Tuning a minibinder against a DUF6385 domain

The surface this binder covers is an exposed β-strand near the start of the target chain, together with the loops beside it. It offers backbone groups for pairing, a patch of aromatic and aliphatic side chains, and charged residues around the margins. The target is a DUF6385 domain-containing protein from Actinomycetes, and the binder is a 73-residue miniprotein.

The target sequence is: MRESHTAILERRNALDHDHLTEPFECAWASEATFYVYPTGPGPAVRLRAECSADGQRWVPHGADTEVAADGSGARLPLSHFDGWLRLRLSRSDDSATTVAYDVYLTLKE

The starting binder is: QVYYYPYGIYIYETPNGNVMFELSFEEIDDPDSGLSDQERRELRREARRRMTALYRPIRREFLELRRLRRLQQ

The predicted pose of the binder on its target:
Amino acid sequence: MRESHTAILERRNALDHDHLTEPFECAWASEATFYVYPTGPGPAVRLRAECSADGQRWVPHGADTEVAADGSGARLPLSHFDGWLRLRLSRSDDSATTVAYDVYLTLKE
Amino acid sequence: QVYYYPYGIYIYETPNGNVMFELSFEEIDDPDSGLSDQERRELRREARRRMTALYRPIRREFLELRRLRRLQQ
């Protein structure tokens, strides 16, 4: 039976500046997906995956997407990753509107 | 088979075999908790770090429990 895990890495994190989720070990997994769920409409948020071989030094994975301003959420599937993943969330502008975000990472063997 | 780590980490297996590593700030954010804003920020940061640190050993434990359950069937 293939192993399946979900980590909820952020809960209602108000994104007032660029944010990096905590590094997460994923070497055992062959499939990974970030899901980002806003609490409602707000500024668009750029999502960029980063990967690391040692959990300390990070490079862009290359995958990115955007949480749309309409509040619909985003899915970022990843291939070709190694031991560690994290997600960088960046606001598209610095407006006063505040929206909180949940971040999930799903991993499959 | 629920692991709970104060404040804010729940780890459990769903009926379909998915293992959840859930970060939850409900206790930290409870207005009746008596926690200051500074204490809440520190506890949230600690919960995030602790979940990452707990992940590998707890994953190993769930794999072993699943193996043992299959041998007993």

The binder's third strand pairs with the target strand that runs from Ser4 to Glu10, while a binder helix lies across the neighbouring target residues, including Phe24, Glu25 and Trp28. All the structures and binding outcomes here are computer predictions, not measurements. Each round makes a substitution in the template, the best design so far.

We begin with V19A. Binder Val19 makes backbone hydrogen bonds with target Ser4 and Thr6 and rests against His5. The substitution is predicted to impair binding, so the template stays as it is. Alanine keeps all those contacts, which leaves the loss unexplained, although valine's branched side chain generally suits a β-strand better.

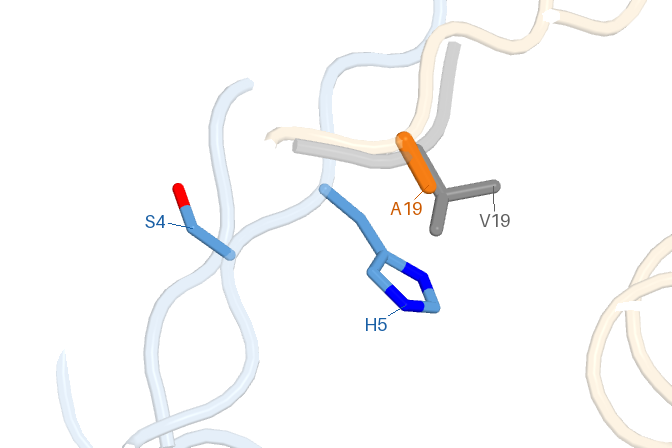
V19A beside target Ser4 and His5, with the old side chain in gray, the new one in orange and target residues in blue. Only one of the repeated predictions is pictured each time, with dashes for its possible hydrogen bonds; the text goes by what most predictions agree on, which may be fewer bonds.

Round two is E22R. The binder's Glu22 lies against target Ile8 and forms a salt bridge with Arg11. The change is predicted to be severely damaging, and no reliable bound arrangement emerges. The likely cause is the charge reversal, which replaces an attraction to Arg11 with repulsion between arginines.

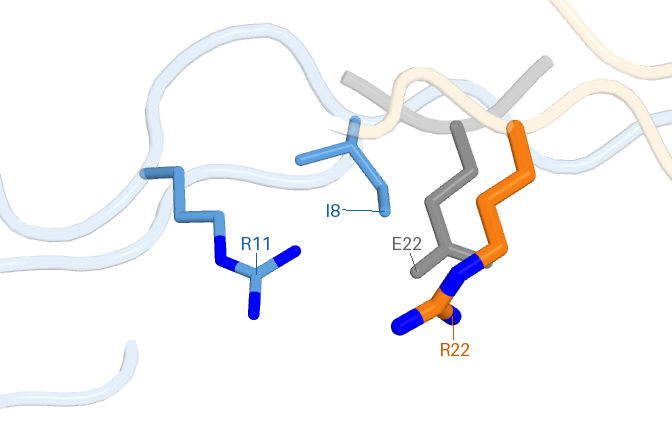
E22R with target Ile8 and Arg11.

Next comes L23P. Binder Leu23 touches target Leu9, and its backbone hydrogen-bonds to Ile8 and Arg11. Proline is predicted to impair binding and is set aside. It only grazes Ile8, and packing is also lost between binder Asn18 and target Ser4 and His5, and between binder Met51 and target Leu9. Proline has no backbone NH to donate and fits poorly in a strand, so it probably disturbs the pairing.

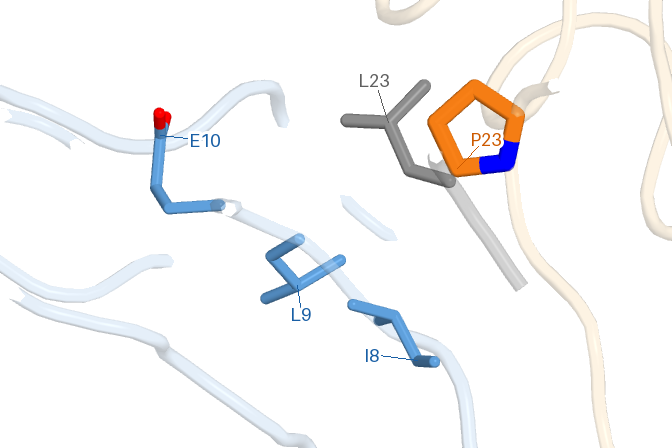
L23P alongside target Ile8, Leu9 and Glu10.

Round four moves to the helix with R48Y. Binder Arg48 lies against the target's Glu10 and Glu22, forming a salt bridge with Glu10. The substitution is predicted to impair binding greatly, and the variant cannot be placed with confidence. A rigid, neutral ring seems a poor replacement for a flexible positive side chain between these acids.

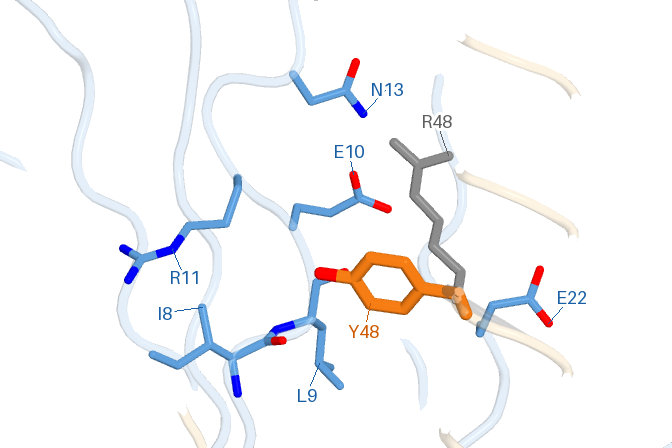
R48Y overlaid on the template's pose, near target Leu9, Glu10, Arg11 and Glu22.

Further along the helix we have R56A, at an arginine that forms a salt bridge with target Glu25. This is predicted to be tolerated, with no clear gain, so the template keeps Arg56. Alanine hardly reaches Glu25. Perhaps the bridge is worth little because water can satisfy both charges nearly as well.

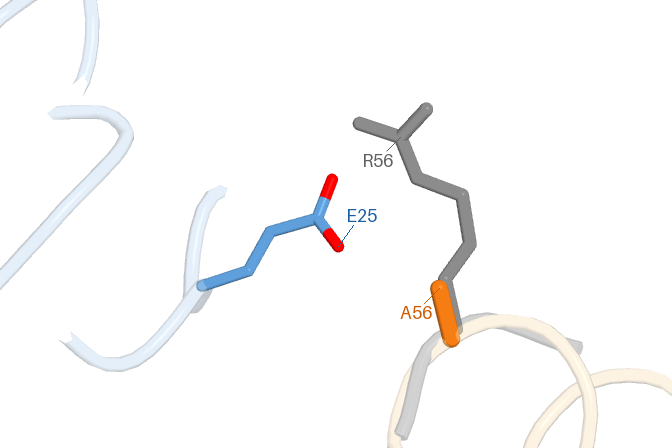
R56A opposite target Glu25.

Round six is Y55F. Binder Tyr55 sits against target His5, Phe24 and Trp28, and hydrogen-bonds to His5 and Trp28. Removing its hydroxyl is predicted to be highly damaging. Phenylalanine keeps the packing but loses the hydrogen bonds. Elsewhere, binder Phe21 loses touch with target His5, and binder Arg59 gains a salt bridge to target Glu109. One reading is that a bulky ring here needs those hydrogen bonds to offset the cost of fitting it in.

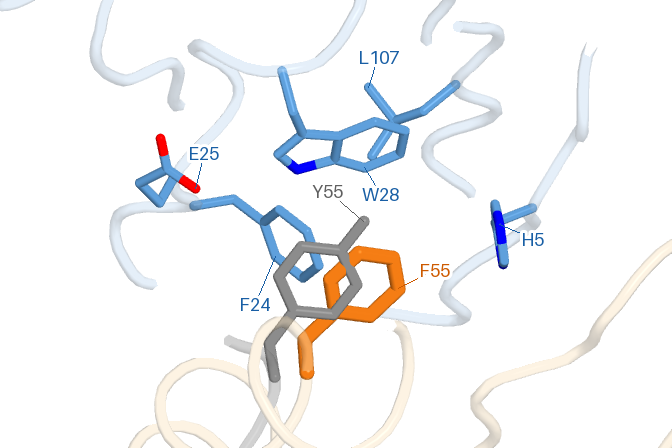
Y55F among target His5, Phe24, Glu25, Trp28 and Leu107.

Near the end of the helix, R70L replaces an arginine that just brushes target Met1. The effect is predicted to be neutral, and we stay with the starting design. Leucine makes no lasting contact with the target, which suggests that this position lies outside the working interface.

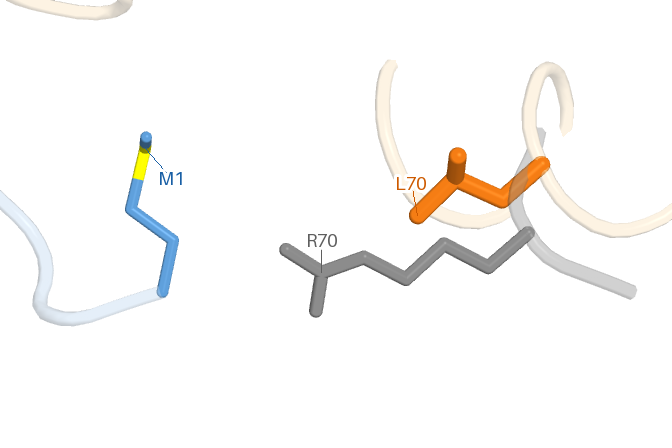
R70L near target Met1.

Round eight, F25Y, is in the loop after the binder's pairing strand, where Phe25 leans on target Arg11. The substitution is predicted to improve binding, and it enters the template. Tyrosine still leans on Arg11. Binder Leu23 now lies against target Ile8, Glu10 and Arg11 instead of Leu9, while binder Met20 and Met51 lose their contacts with target Ile8 and Leu9, respectively. The more polar ring may suit this charged corner and help the end of the strand settle.

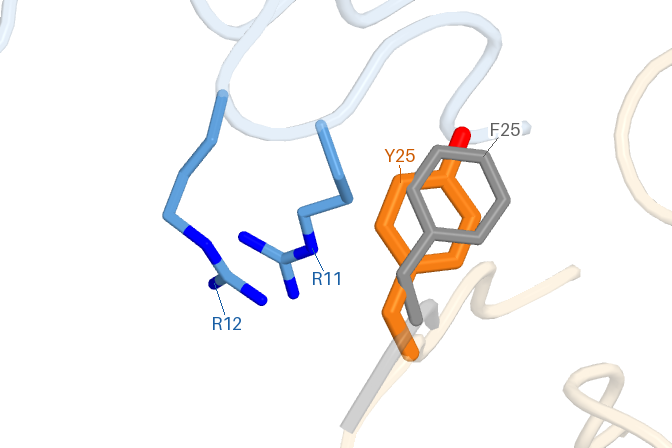
F25Y with target Arg11 and Arg12.

At the same position, Y25M exchanges the ring resting on target Arg11 for a flexible chain. This is predicted to impair binding, so tyrosine stays. Methionine still touches Arg11, but binder Leu23 loses its packing against target Glu10 and Arg11, and binder Asp29 loses a salt bridge to target Arg12. New bonds from binder Arg44 to the backbone of those arginines, and from binder Arg66 to target Glu3, do not compensate. A flat ring probably organizes this corner better.

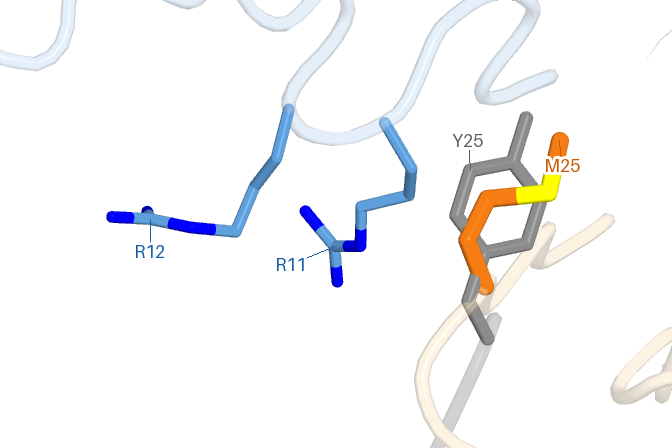
Y25M beside target Arg11 and Arg12.

Round ten is Y55K, replacing the tyrosine that bonds to target His5 and Trp28 and also contacts Phe24. Lysine is predicted to be very damaging, and the modelling yields no convincing complex. A plausible reason is the cost of partly burying a charge among these rings.

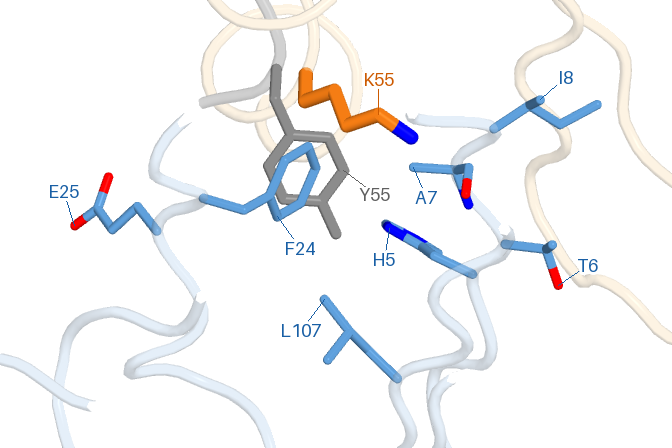
Y55K overlaid on the template's pose, with target residues including His5, Ala7, Phe24 and Leu107.

Back on the strand, we come to F21K. Binder Phe21 covers target His5 and Ala7, while its backbone pairs with Thr6 and Ile8. The change is predicted to impair binding severely, leaving the binder's position uncertain. Lysine can make the same backbone bonds in principle, so the trouble probably comes from putting a charged chain where a hydrophobic ring fits.

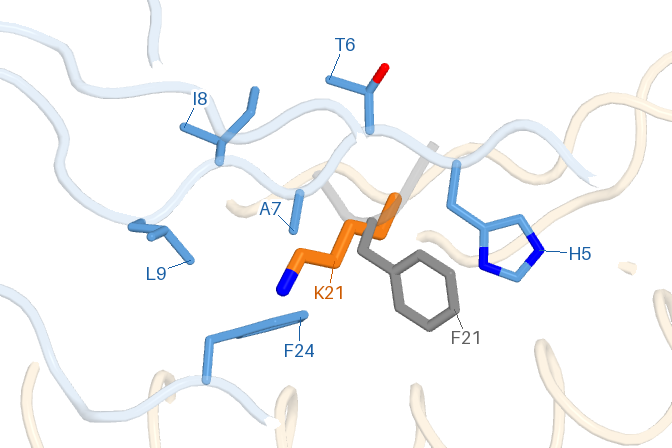
F21K overlaid on the template's pose, beside target His5 through Leu9 and Phe24.

Round twelve is N18F. Binder Asn18 nestles against target Ser4 and His5, hydrogen-bonding to Ser4, Thr6 and the backbone of His5. Phenylalanine is predicted to be strongly damaging, and there is no dependable structure to inspect. Its side chain cannot reproduce the amide's hydrogen bonds and may also be too large for this polar spot.

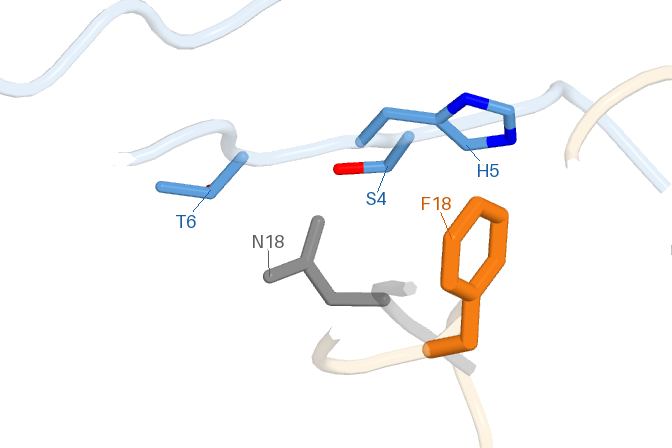
N18F overlaid on the template's pose, next to target Ser4, His5 and Thr6.

Now consider T52S, at a helix threonine that hydrogen-bonds to the backbone of target Pro23. The substitution is predicted to be advantageous, and the template becomes F25Y+T52S. Serine makes the same bond, so the contacts offer no explanation. Possibly the hydroxyl sits more comfortably against the target loop without a methyl group beside it.

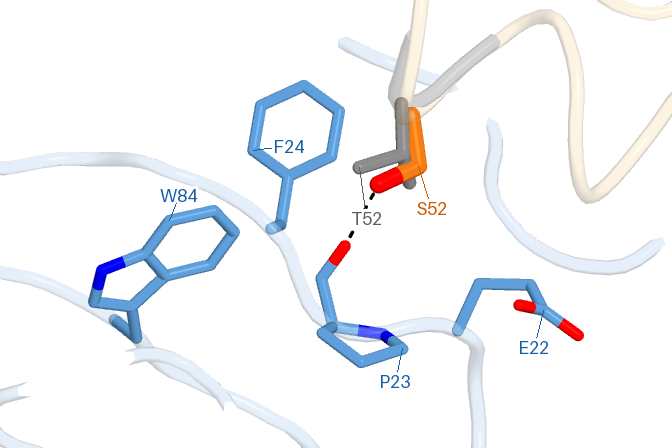
T52S with target Glu22, Pro23, Phe24 and Trp84.

Round fourteen, R67A, changes a helix arginine that has no persistent contact with the target. It is predicted to leave binding about the same and is not carried forward. Alanine finds no partner either, as we would expect for a position away from the interface.

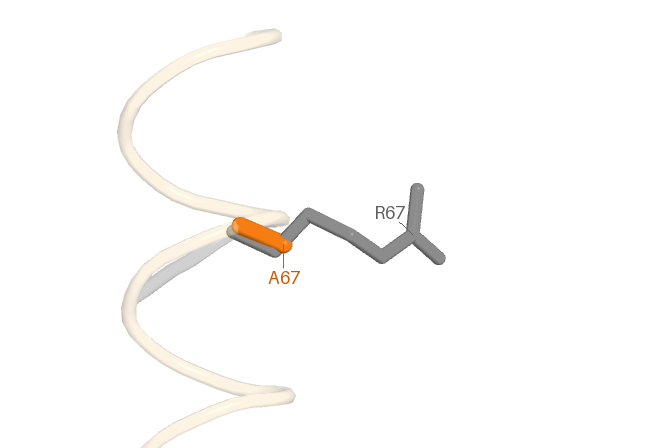
R67A, with no target residue close enough to be drawn.

With R48I we return to the binder arginine that lies against target Glu10 and pairs with its charge. Isoleucine is predicted to impair binding sharply, and no trustworthy binding mode is found. An aromatic and an aliphatic replacement have now fared alike, pointing to arginine's charge and reach as the important features.

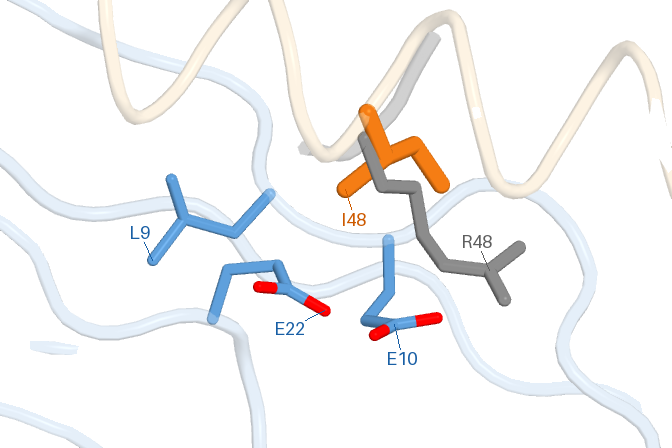
R48I overlaid on the template's pose, near target Leu9, Glu10 and Glu22.

Round sixteen is Y55A. In this template, binder Tyr55 hydrogen-bonds to target His5 and Trp28 and presses against both, as well as Phe24 and Leu107. Alanine is predicted to improve binding, giving the template F25Y+T52S+Y55A. Ala55 touches only Phe24, but other contacts appear: binder Phe21 reaches target Phe24, binder Tyr25 hydrogen-bonds to target Glu10, and binder Met51 regains target Leu9. Removing the ring may let the surfaces settle closer together. That would explain why alanine can do without the hydrogen bonds, whereas phenylalanine retains the bulk and lysine brings both length and charge.

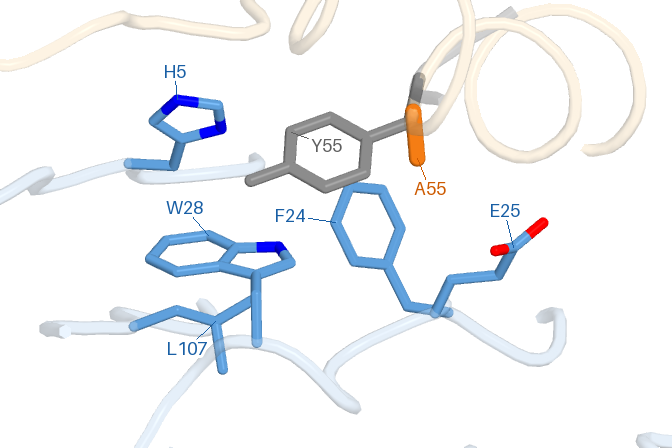
Y55A among target His5, Phe24, Glu25, Trp28 and Leu107.

Next is D29Q, at a binder loop aspartate that makes only glancing contact with target Arg12 in the current template. The substitution is predicted to be severely damaging, with no well-defined complex. So faint a contact does not account for this. Asp29 does form a salt bridge with Arg12 in an earlier template, however, so its negative charge may matter, or it may help shape the loop.

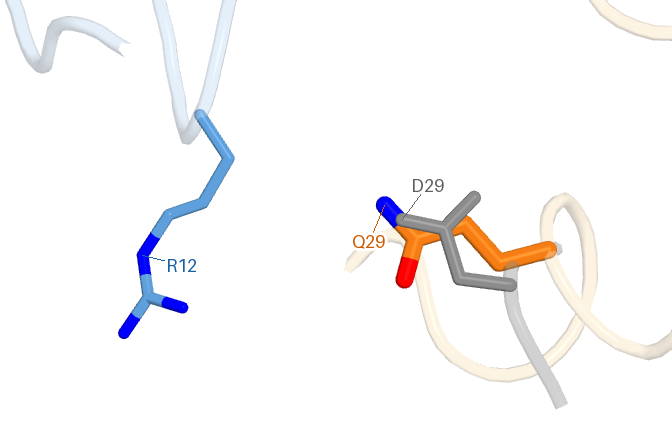
D29Q near target Arg12.

Round eighteen is F21T. Binder Phe21 now contacts target His5, Ala7 and Phe24, with its backbone still paired to Thr6 and Ile8. Threonine is predicted to impair binding greatly and is not kept. It preserves the pairing and the Ala7 contact and adds a hydrogen bond to His5, but loses the packing against His5 and Phe24. Taken with the lysine result, this suggests that the large hydrophobic ring is what counts.

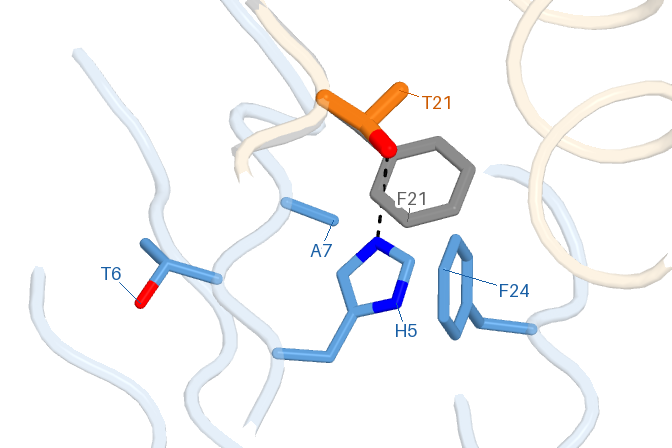
F21T with target His5, Thr6, Ala7 and Phe24.

The best design overall is therefore F25Y+T52S+Y55A. Together these substitutions are predicted to improve binding greatly over the starting design, and the interface is modelled with confidence.

Its sequence is: QVYYYPYGIYIYETPNGNVMFELSYEEIDDPDSGLSDQERRELRREARRRMSALARPIRREFLELRRLRRLQQ

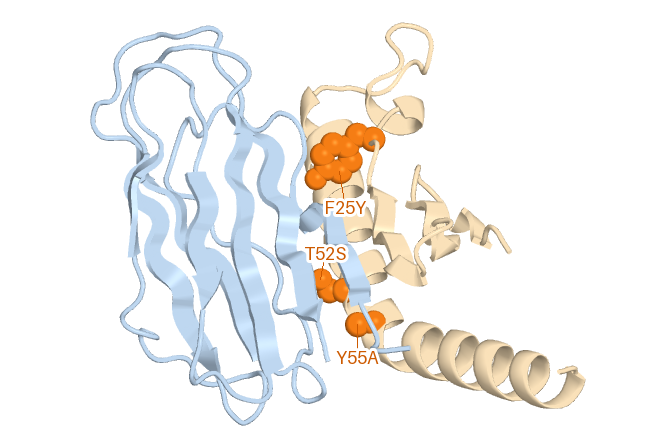
The whole final complex, with the target in pale blue, the binder in pale orange and the side chains of F25Y+T52S+Y55A as orange spheres.

So what does this target want from a binder? The predictions favor, first, a regular strand paired with the target's backbone from Ser4 to Ile8. Along that binder strand they favor a small hydrogen-bonding amide at 18, valine over alanine at 19, a hydrophobic ring at 21 to cover target His5, Ala7 and Phe24, and an acid at 22 facing target Arg11. In the binder loop that follows, tyrosine does best of the residues tried at 25, and aspartate is worth keeping at 29, although its role is less clear.

On the binder helix, they favor arginine at 48 for target Glu10, serine at 52 for the backbone of target Pro23, and a small alanine at 55 against target Phe24. Binder positions 56, 67 and 70 each accept the substitution tried with little predicted effect, so even a salt bridge can be dispensable.

The predictions argue against proline in the pairing strand, a bulky ring at binder position 18, a polar or charged residue at 21, a positive charge at 22, loss of the charge at 29 or 48, and phenylalanine or lysine at 55. Position 55 also shows that a residue with many contacts need not be the best choice: the predictions favor a small side chain there, apparently because it lets the rest of the binder fit better.